# Fitting a three-helix minibinder to a DUF1722 protein

An arginine stands out on one helix of this target, a DUF1722 domain-containing protein from Lactobacillaceae. Its long side chain offers both a surface to lean against and a positive charge to pair with. The starting design, a 77-residue minibinder, laid its third helix alongside it.

Target sequence: MTSIQWTPQKSQELDKILDSLGSVSPTRKTLVTTYQHIWGYFKKKCTDEELHQYLKLLDELQPDNDSLGPFLVQLTAKYQIDYLQKSRLIIELNEREGQSISKN

Starting binder: SSKLYKLLPNALQLFLYLTKRIGISFSREDLREAMAKVLEKFEPEEEEEEDFDEDDEDFKRFLDIFNFLSEFLRKKQ

This is the structural model for those sequences.
Amino acid sequence: MTSIQWTPQKSQELDKILDSLGSVSPTRKTLVTTYQHIWGYFKKKCTDEELHQYLKLLDELQPDNDSLGPFLVQLTAKYQIDYLQKSRLIIELNEREGQSISKN
Amino acid sequence: SSKLYKLLPNALQLFLYLTKRIGISFSREDLREAMAKVLEKFEPEEEEEEDFDEDDEDFKRFLDIFNFLSEFLRKKQ
């Protein structure tokens, strides 16, 4: 049973990917694309208030000002979207924010 | 054409963005190794995949790749 073999072509492709990472920040477009896909799992379930909040946070979204990620983490927990809950993406987003330390 | 080579750079860029804020960085060699492991794990499965271009399926594949990168690289810390 032959697994994938390491080749010079694959090595070159990985180097090109590493070189193309260039900037330490993603473009706003990359973030928007990612978050829009996540939002797709909530579109048919969300309330009007949640839709308006999503649109507002999306409009304000920048690499240095990301409240949309934390909001989507909250929605993932509220609607219990199985594969999002298990994803490292949602876990990493939640870890950046630390935790919600609001008084209960 | 292989969607893996389109998804991998995006997943890695996002991972680095998320981990940069918490002060974690990775050597070029570690990033290269992580991507190589992604190819070893995911390229054979992609060959057997149905030829669908659903956005939902692409995103699930993206998440699978991101999850793998995150697990692999975080354990090197």

All structures and binding effects here came from model predictions, and experiments might show otherwise.

That arginine, Arg88, sat near the target's Leu89, Glu92 and Arg96. The binder's first helix ran from the target's Ile17 past Pro26 toward Arg96, while its second covered the target's Leu14 and Leu18. Each round made substitutions in the parent, the best design up to that point.

## Round 1: L18V

L18V was predicted to leave binding about the same, so the starting design remained the parent. Like the leucine in helix 1, valine rested against the target's Glu92, Leu93 and Arg96. The smaller hydrophobic side chain apparently sufficed.

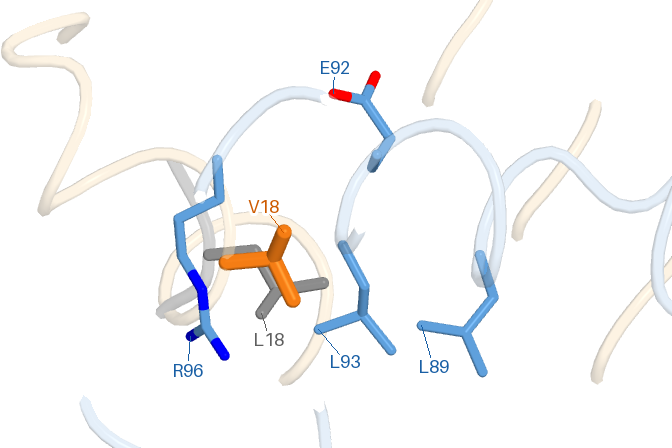
L18V beside the target's Leu89, Glu92, Leu93 and Arg96, with the old side chain gray, the new one orange and target residues blue. In every panel, a dashed line is a polar contact in that particular model; the text goes by what most predictions agree on, which may be fewer bonds.

## Round 2: R74K

R74K, in helix 3, was predicted to weaken binding and was dropped. Lysine kept arginine's salt bridges to the target's Glu92 and Glu95, along with its uncomfortable proximity to Arg88. Elsewhere, binder Arg32 lost a hydrogen bond to the target's Ser11 backbone. Arginine's broad, flat tip may span the glutamates better, though the local contacts showed no difference.

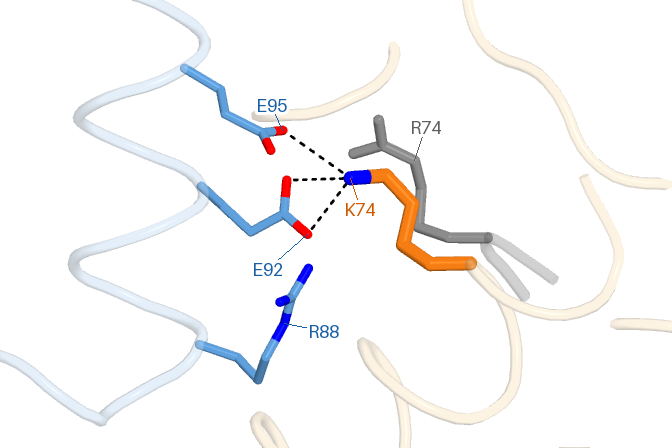
R74K with the target's Arg88, Glu92 and Glu95.

## Round 3: L18E + L63K

With L18E + L63K, predicted binding weakened sharply, and the pair was discarded. Glu18 kept the old leucine's contacts and added a salt bridge to the target's Arg96. In helix 3, Leu63 had touched the target's Tyr83 and Leu89, but lysine reached only Tyr83. Placing charges against hydrophobic surface may have cost more than the salt bridge returned, although the blame could not be divided.

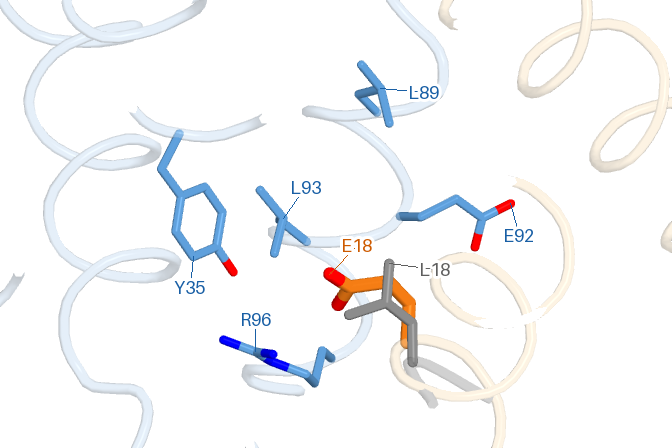
L18E among the target's Tyr35, Leu89, Glu92, Leu93 and Arg96.

## Round 4: L63T + N67F

L63T + N67F was predicted to weaken binding severely, leaving the parent in place. The variant had no reliable modelled position on the target, so its contacts could not be read. Threonine is shorter and more polar than the leucine that had met the target's Tyr83 and Leu89. Phenylalanine cannot make the side-chain hydrogen bond that Asn67 offered the target's Arg88 backbone. Either change could have unseated helix 3.

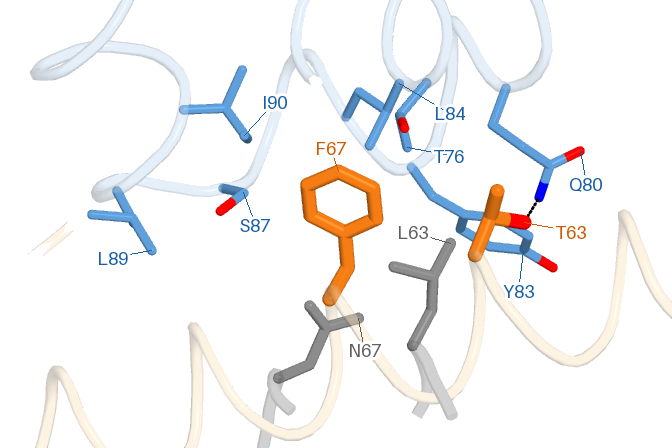
L63T + N67F near the target's Tyr83, Leu84, Ser87 and Leu89.

## Round 5: M35A

M35A was predicted to strengthen binding, and this design became the parent. The methionine in helix 2 had lain across the target's Leu14, Ile17 and Leu18, whereas alanine only grazed Leu14. Binder Leu8 gained contact with the target's Ile17, and binder Leu31 lost contact with the target's Leu18. Reduced contact does not itself explain a gain, but removing bulk may have let the neighboring helices settle more comfortably.

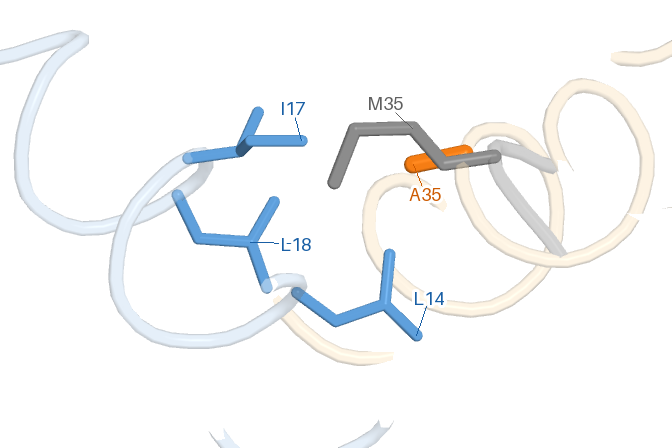
M35A facing the target's Leu14, Ile17 and Leu18.

## Round 6: R21F

R21F made little difference to predicted binding and was not kept. Arg21 in helix 1 had lain against the target's Arg96, putting positive charges close together. Phenylalanine removed that repulsion but merely brushed the target's Gln99, and binder Ile22 also lost touch with Arg96. The relief and the lost packing may have cancelled.

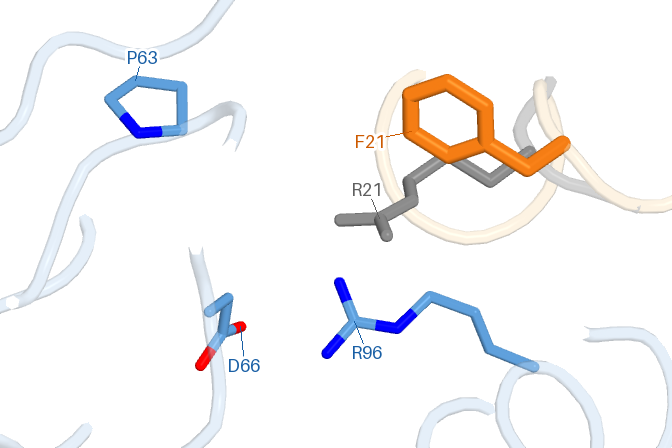
R21F near the target's Pro63, Asp66 and Arg96.

## Round 7: L18N + E71T

Predicted binding held steady with L18N + E71T, and the parent stayed. Asn18 gave up the target's Glu92 and Leu93 but hydrogen-bonded to Arg96. In helix 3, Thr71 only skimmed the target's Arg88, against which glutamate had rested. Position 18 could therefore accept a neutral polar residue, at least in this pairing.

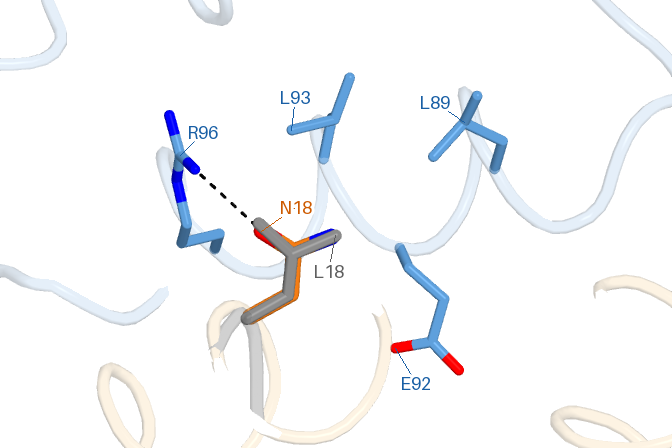
L18N with the target's Leu89, Glu92, Leu93 and Arg96.

## Round 8: E43M

E43M was predicted to have essentially no effect and was set aside. Glutamate and methionine both made only glancing contact with the target's Ile4. This position in helix 2 probably lay too near the rim for a hydrophobic side chain to bury much surface.

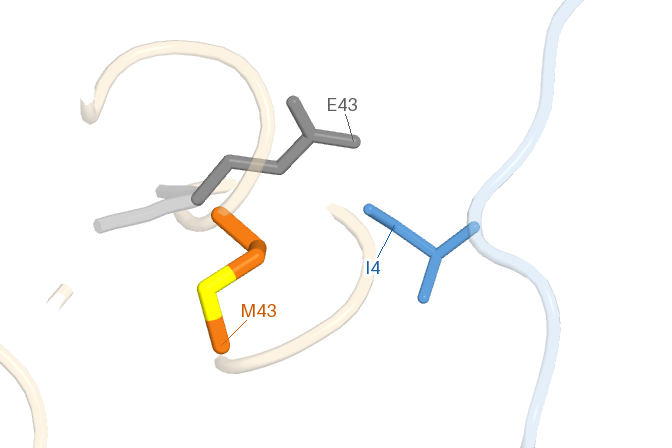
E43M beside the target's Ile4.

## Round 9: F15G + D55N

F15G + D55N left predicted binding roughly unchanged, so neither was adopted. Phe15 in helix 1 had leaned on the target's Glu92, which glycine scarcely reached. In helix 3, Asn55 lost aspartate's faint contact with the target's His37. Binder Tyr17 picked up the target's Arg96, while binder Leu8 and Phe59 let go of Ile17 and Thr34, respectively.

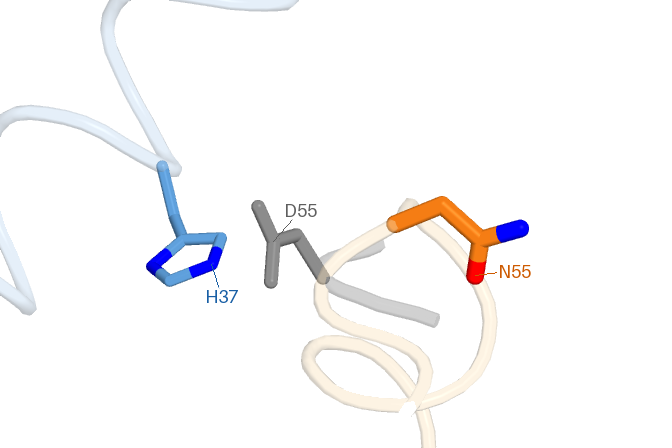
D55N near the target's His37.

## Round 10: F15N

On its own, F15N was predicted to weaken binding, and it was rejected. Asparagine hardly met the target's Glu92, and binder Phe59 shifted from the target's Thr34 toward Tyr41. Losing the ring cannot be the whole explanation, since glycine had been tolerated alongside D55N. A polar amide left without a partner may have been costlier than an empty space.

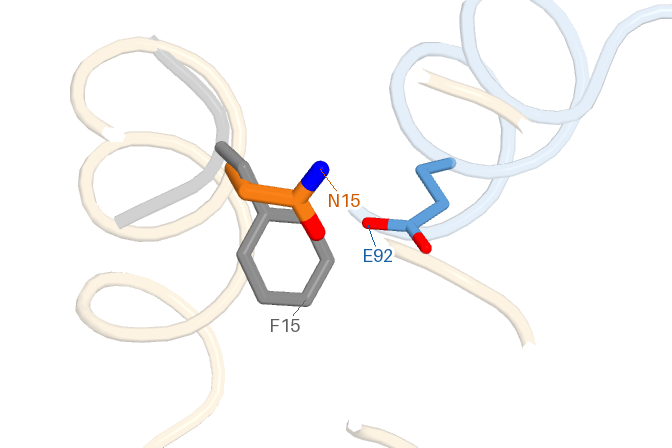
F15N next to the target's Glu92.

## Round 11: E71D

E71D neither strengthened nor weakened predicted binding appreciably, and the parent was retained. Aspartate kept glutamate's contact with the target's Arg88 and added a salt bridge, while binder Leu16 lost the target's Val24. Exposed charge pairs often return little because water competes for both partners, which would also fit the tolerance of threonine here.

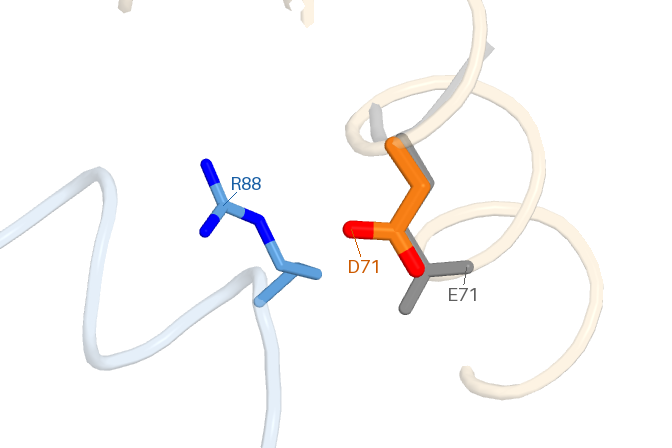
E71D with the target's Arg88.

## Round 12: L14I + F66Y

Together, L14I + F66Y were predicted to strengthen binding, and both joined M35A in the new parent. In helix 1, binder Leu14 had only brushed the target's Pro26, Leu31, Thr34 and Leu89. Isoleucine, which branches closer to the backbone, sat firmly against Pro26, Thr30 and Leu31.

In helix 3, Tyr66 preserved phenylalanine's contacts with the target's Arg88, Leu89 and Glu92, and its hydroxyl added a hydrogen bond to Glu92. Elsewhere, the binder gained contacts with the target's Glu95 and Tyr41 and withdrew from Val24. Both substitutions looked plausible, and this round could not separate them.

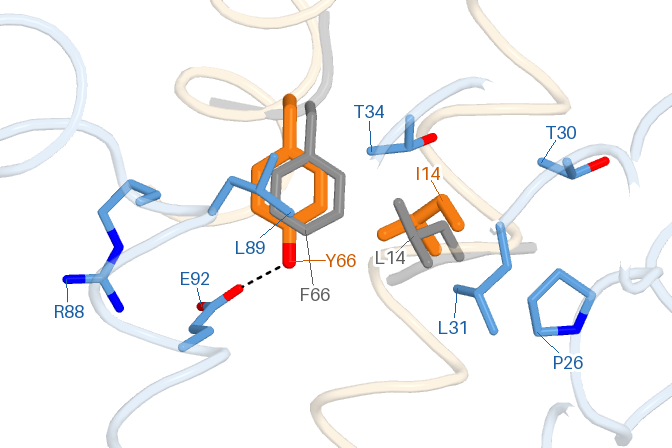
L14I + F66Y with the target's Pro26, Thr30, Leu31, Thr34, Arg88, Leu89 and Glu92.

## Round 13: D51E + Y66F

D51E + Y66F was predicted to bind about as well as the parent and did not replace it. Loop position 51 had no lasting contact with the target as either acid. Restoring Phe66 removed the hydrogen bond to the target's Glu92 but kept the ring's packing, suggesting that the hydroxyl was dispensable.

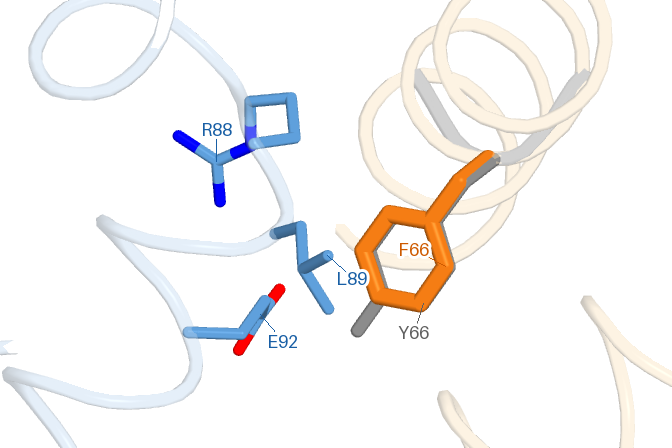
Y66F against the target's Arg88, Leu89 and Glu92.

## Round 14: D53F + D64E

The pair D53F + D64E weakened predicted binding and was not carried forward. Neither loop position 53 nor helix 3 position 64 held a persistent contact with the target, before or after. The contacts did not explain the loss, though an effect on the binder's own shape was possible.

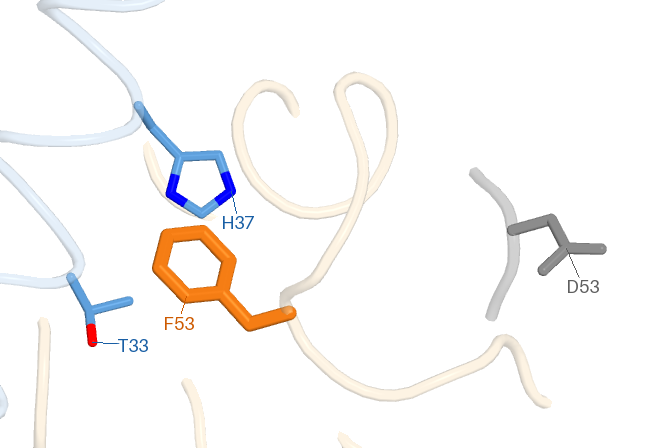
D53F near the target's Thr33 and His37, with the old binder laid onto the new pose.

## Round 15: P9R + E49H

For P9R + E49H, the prediction was no real change in binding, and the parent stood. Arginine in helix 1 touched the target's Ile17 as proline had, perhaps through the hydrocarbon part of its side chain. Loop position 49 formed no stable target contact with either residue.

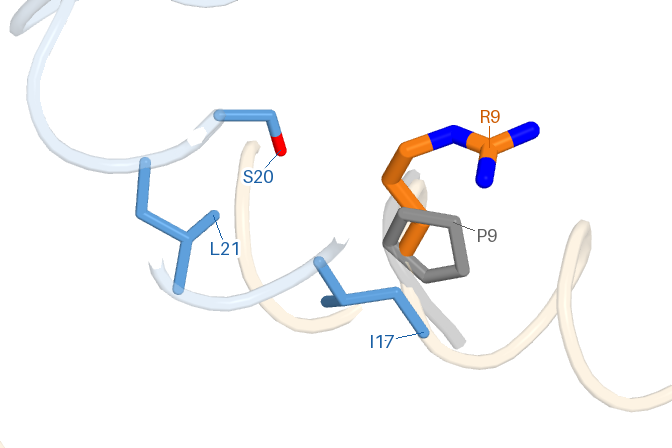
P9R beside the target's Ile17, Ser20 and Leu21.

## Round 16: N67Y + S70E

N67Y + S70E was predicted to weaken binding drastically and was abandoned. No dependable binding arrangement emerged. In the parent, Asn67 had hydrogen-bonded to the target's Arg88 backbone, and Ser70 to Arg88 and Glu92. A bulky ring may not have fitted at 67, and glutamate at 70 could have repelled Glu92. As in round 4, an aromatic residue at 67 accompanied a large loss, but it was never tested alone.

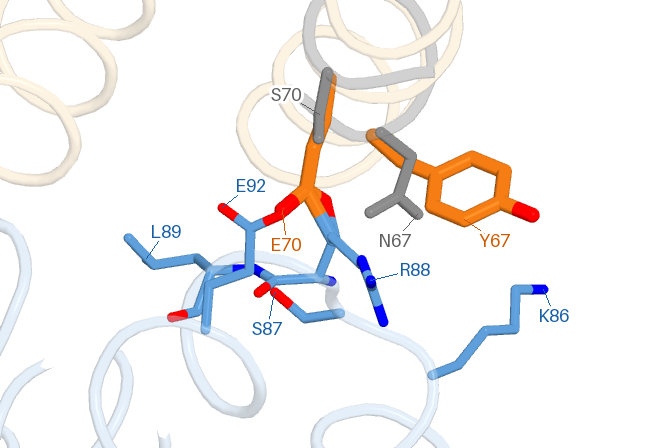
N67Y + S70E near the target's Lys86, Ser87, Arg88, Leu89 and Glu92.

## Round 17: A36E + Y66F

A36E + Y66F left predicted binding near the parent's level and was not retained. In helix 2, Glu36 kept alanine's contact with the target's Trp6 and also reached the target's Leu14. Phe66 again gave up the hydrogen bond to the target's Glu92 at no evident cost. This pointed toward Ile14 as the likelier source of the gain in round 12, although neither reversal was made alone.

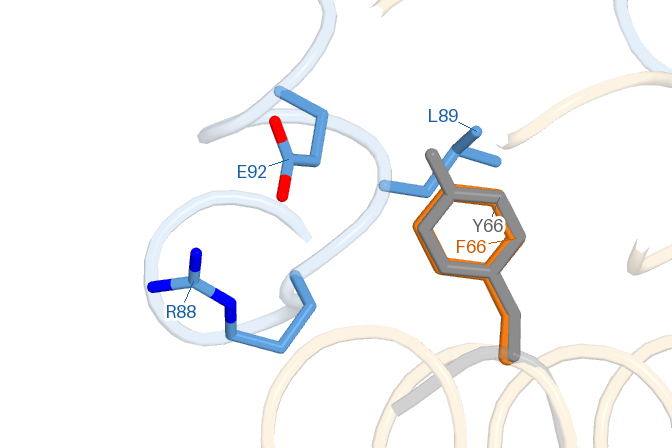
Y66F with the target's Arg88, Leu89 and Glu92.

## Round 18: L12F

L12F was predicted to leave binding much as it was, so the parent was kept. Leucine and phenylalanine both lay against the target's Leu21 from helix 1. The larger ring found no additional partner, suggesting that leucine already covered the available surface.

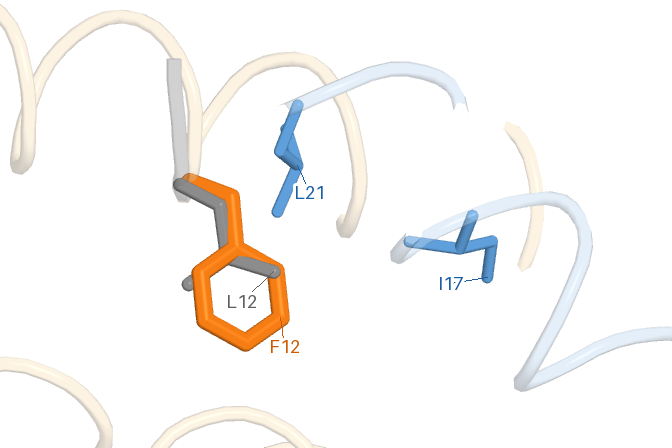
L12F facing the target's Ile17 and Leu21.

## The resulting design

The best design overall came from round 12 and carried L14I + M35A + F66Y. It was predicted to bind more strongly than the starting design, with a confidently modelled interface.

Final binder: SSKLYKLLPNALQIFLYLTKRIGISFSREDLREAAAKVLEKFEPEEEEEEDFDEDDEDFKRFLDIYNFLSEFLRKKQ

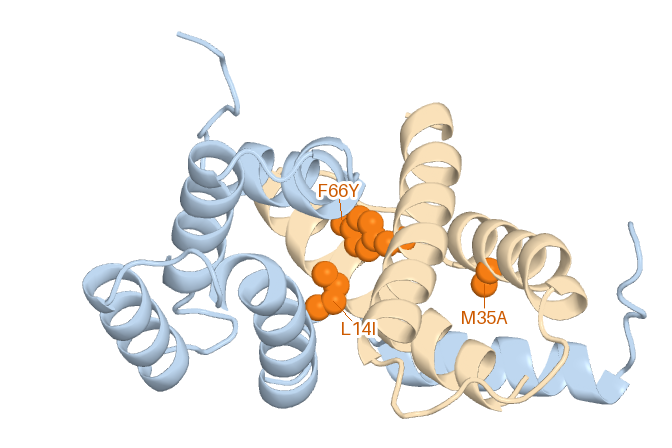
The whole final complex, with the target pale blue, the binder pale orange and the side chains that differ from the start as orange spheres.

## What this target wants from a binder

The predictions favored a close fit between helix 3 and the target's stretch from Tyr83 to Glu95. That meant leucine at binder position 63 against Tyr83 and Leu89, an aromatic ring at 66, and compact hydrogen-bonding residues, Asn67 and Ser70, beside Arg88. Arginine was preferred to lysine at 74, facing Glu92 and Glu95. Every large predicted loss involved 63 or 67, always with a second substitution. The cautious reading is to avoid charged or polar residues at 63, rings at 67 and an acid at 70.

Along the other helices, the predictions favored fit over bulk. Small alanine outperformed methionine at binder position 35, opposite the target's Leu14. Isoleucine at binder position 14, against the target's Pro26, Thr30 and Leu31, belonged to the winning pair. Phenylalanine was preferred to asparagine at 15, while 18 accepted several uncharged residues. Binder Tyr17, near the target's Pro63, and Arg28 and Arg32, paired with the target's Asp15, also formed part of the modelled interface but went untested.

Extra salt bridges and hydrophobic groups at the rim brought no predicted gain. Even positions away from the target called for care, since changing 53 and 64 together weakened predicted binding.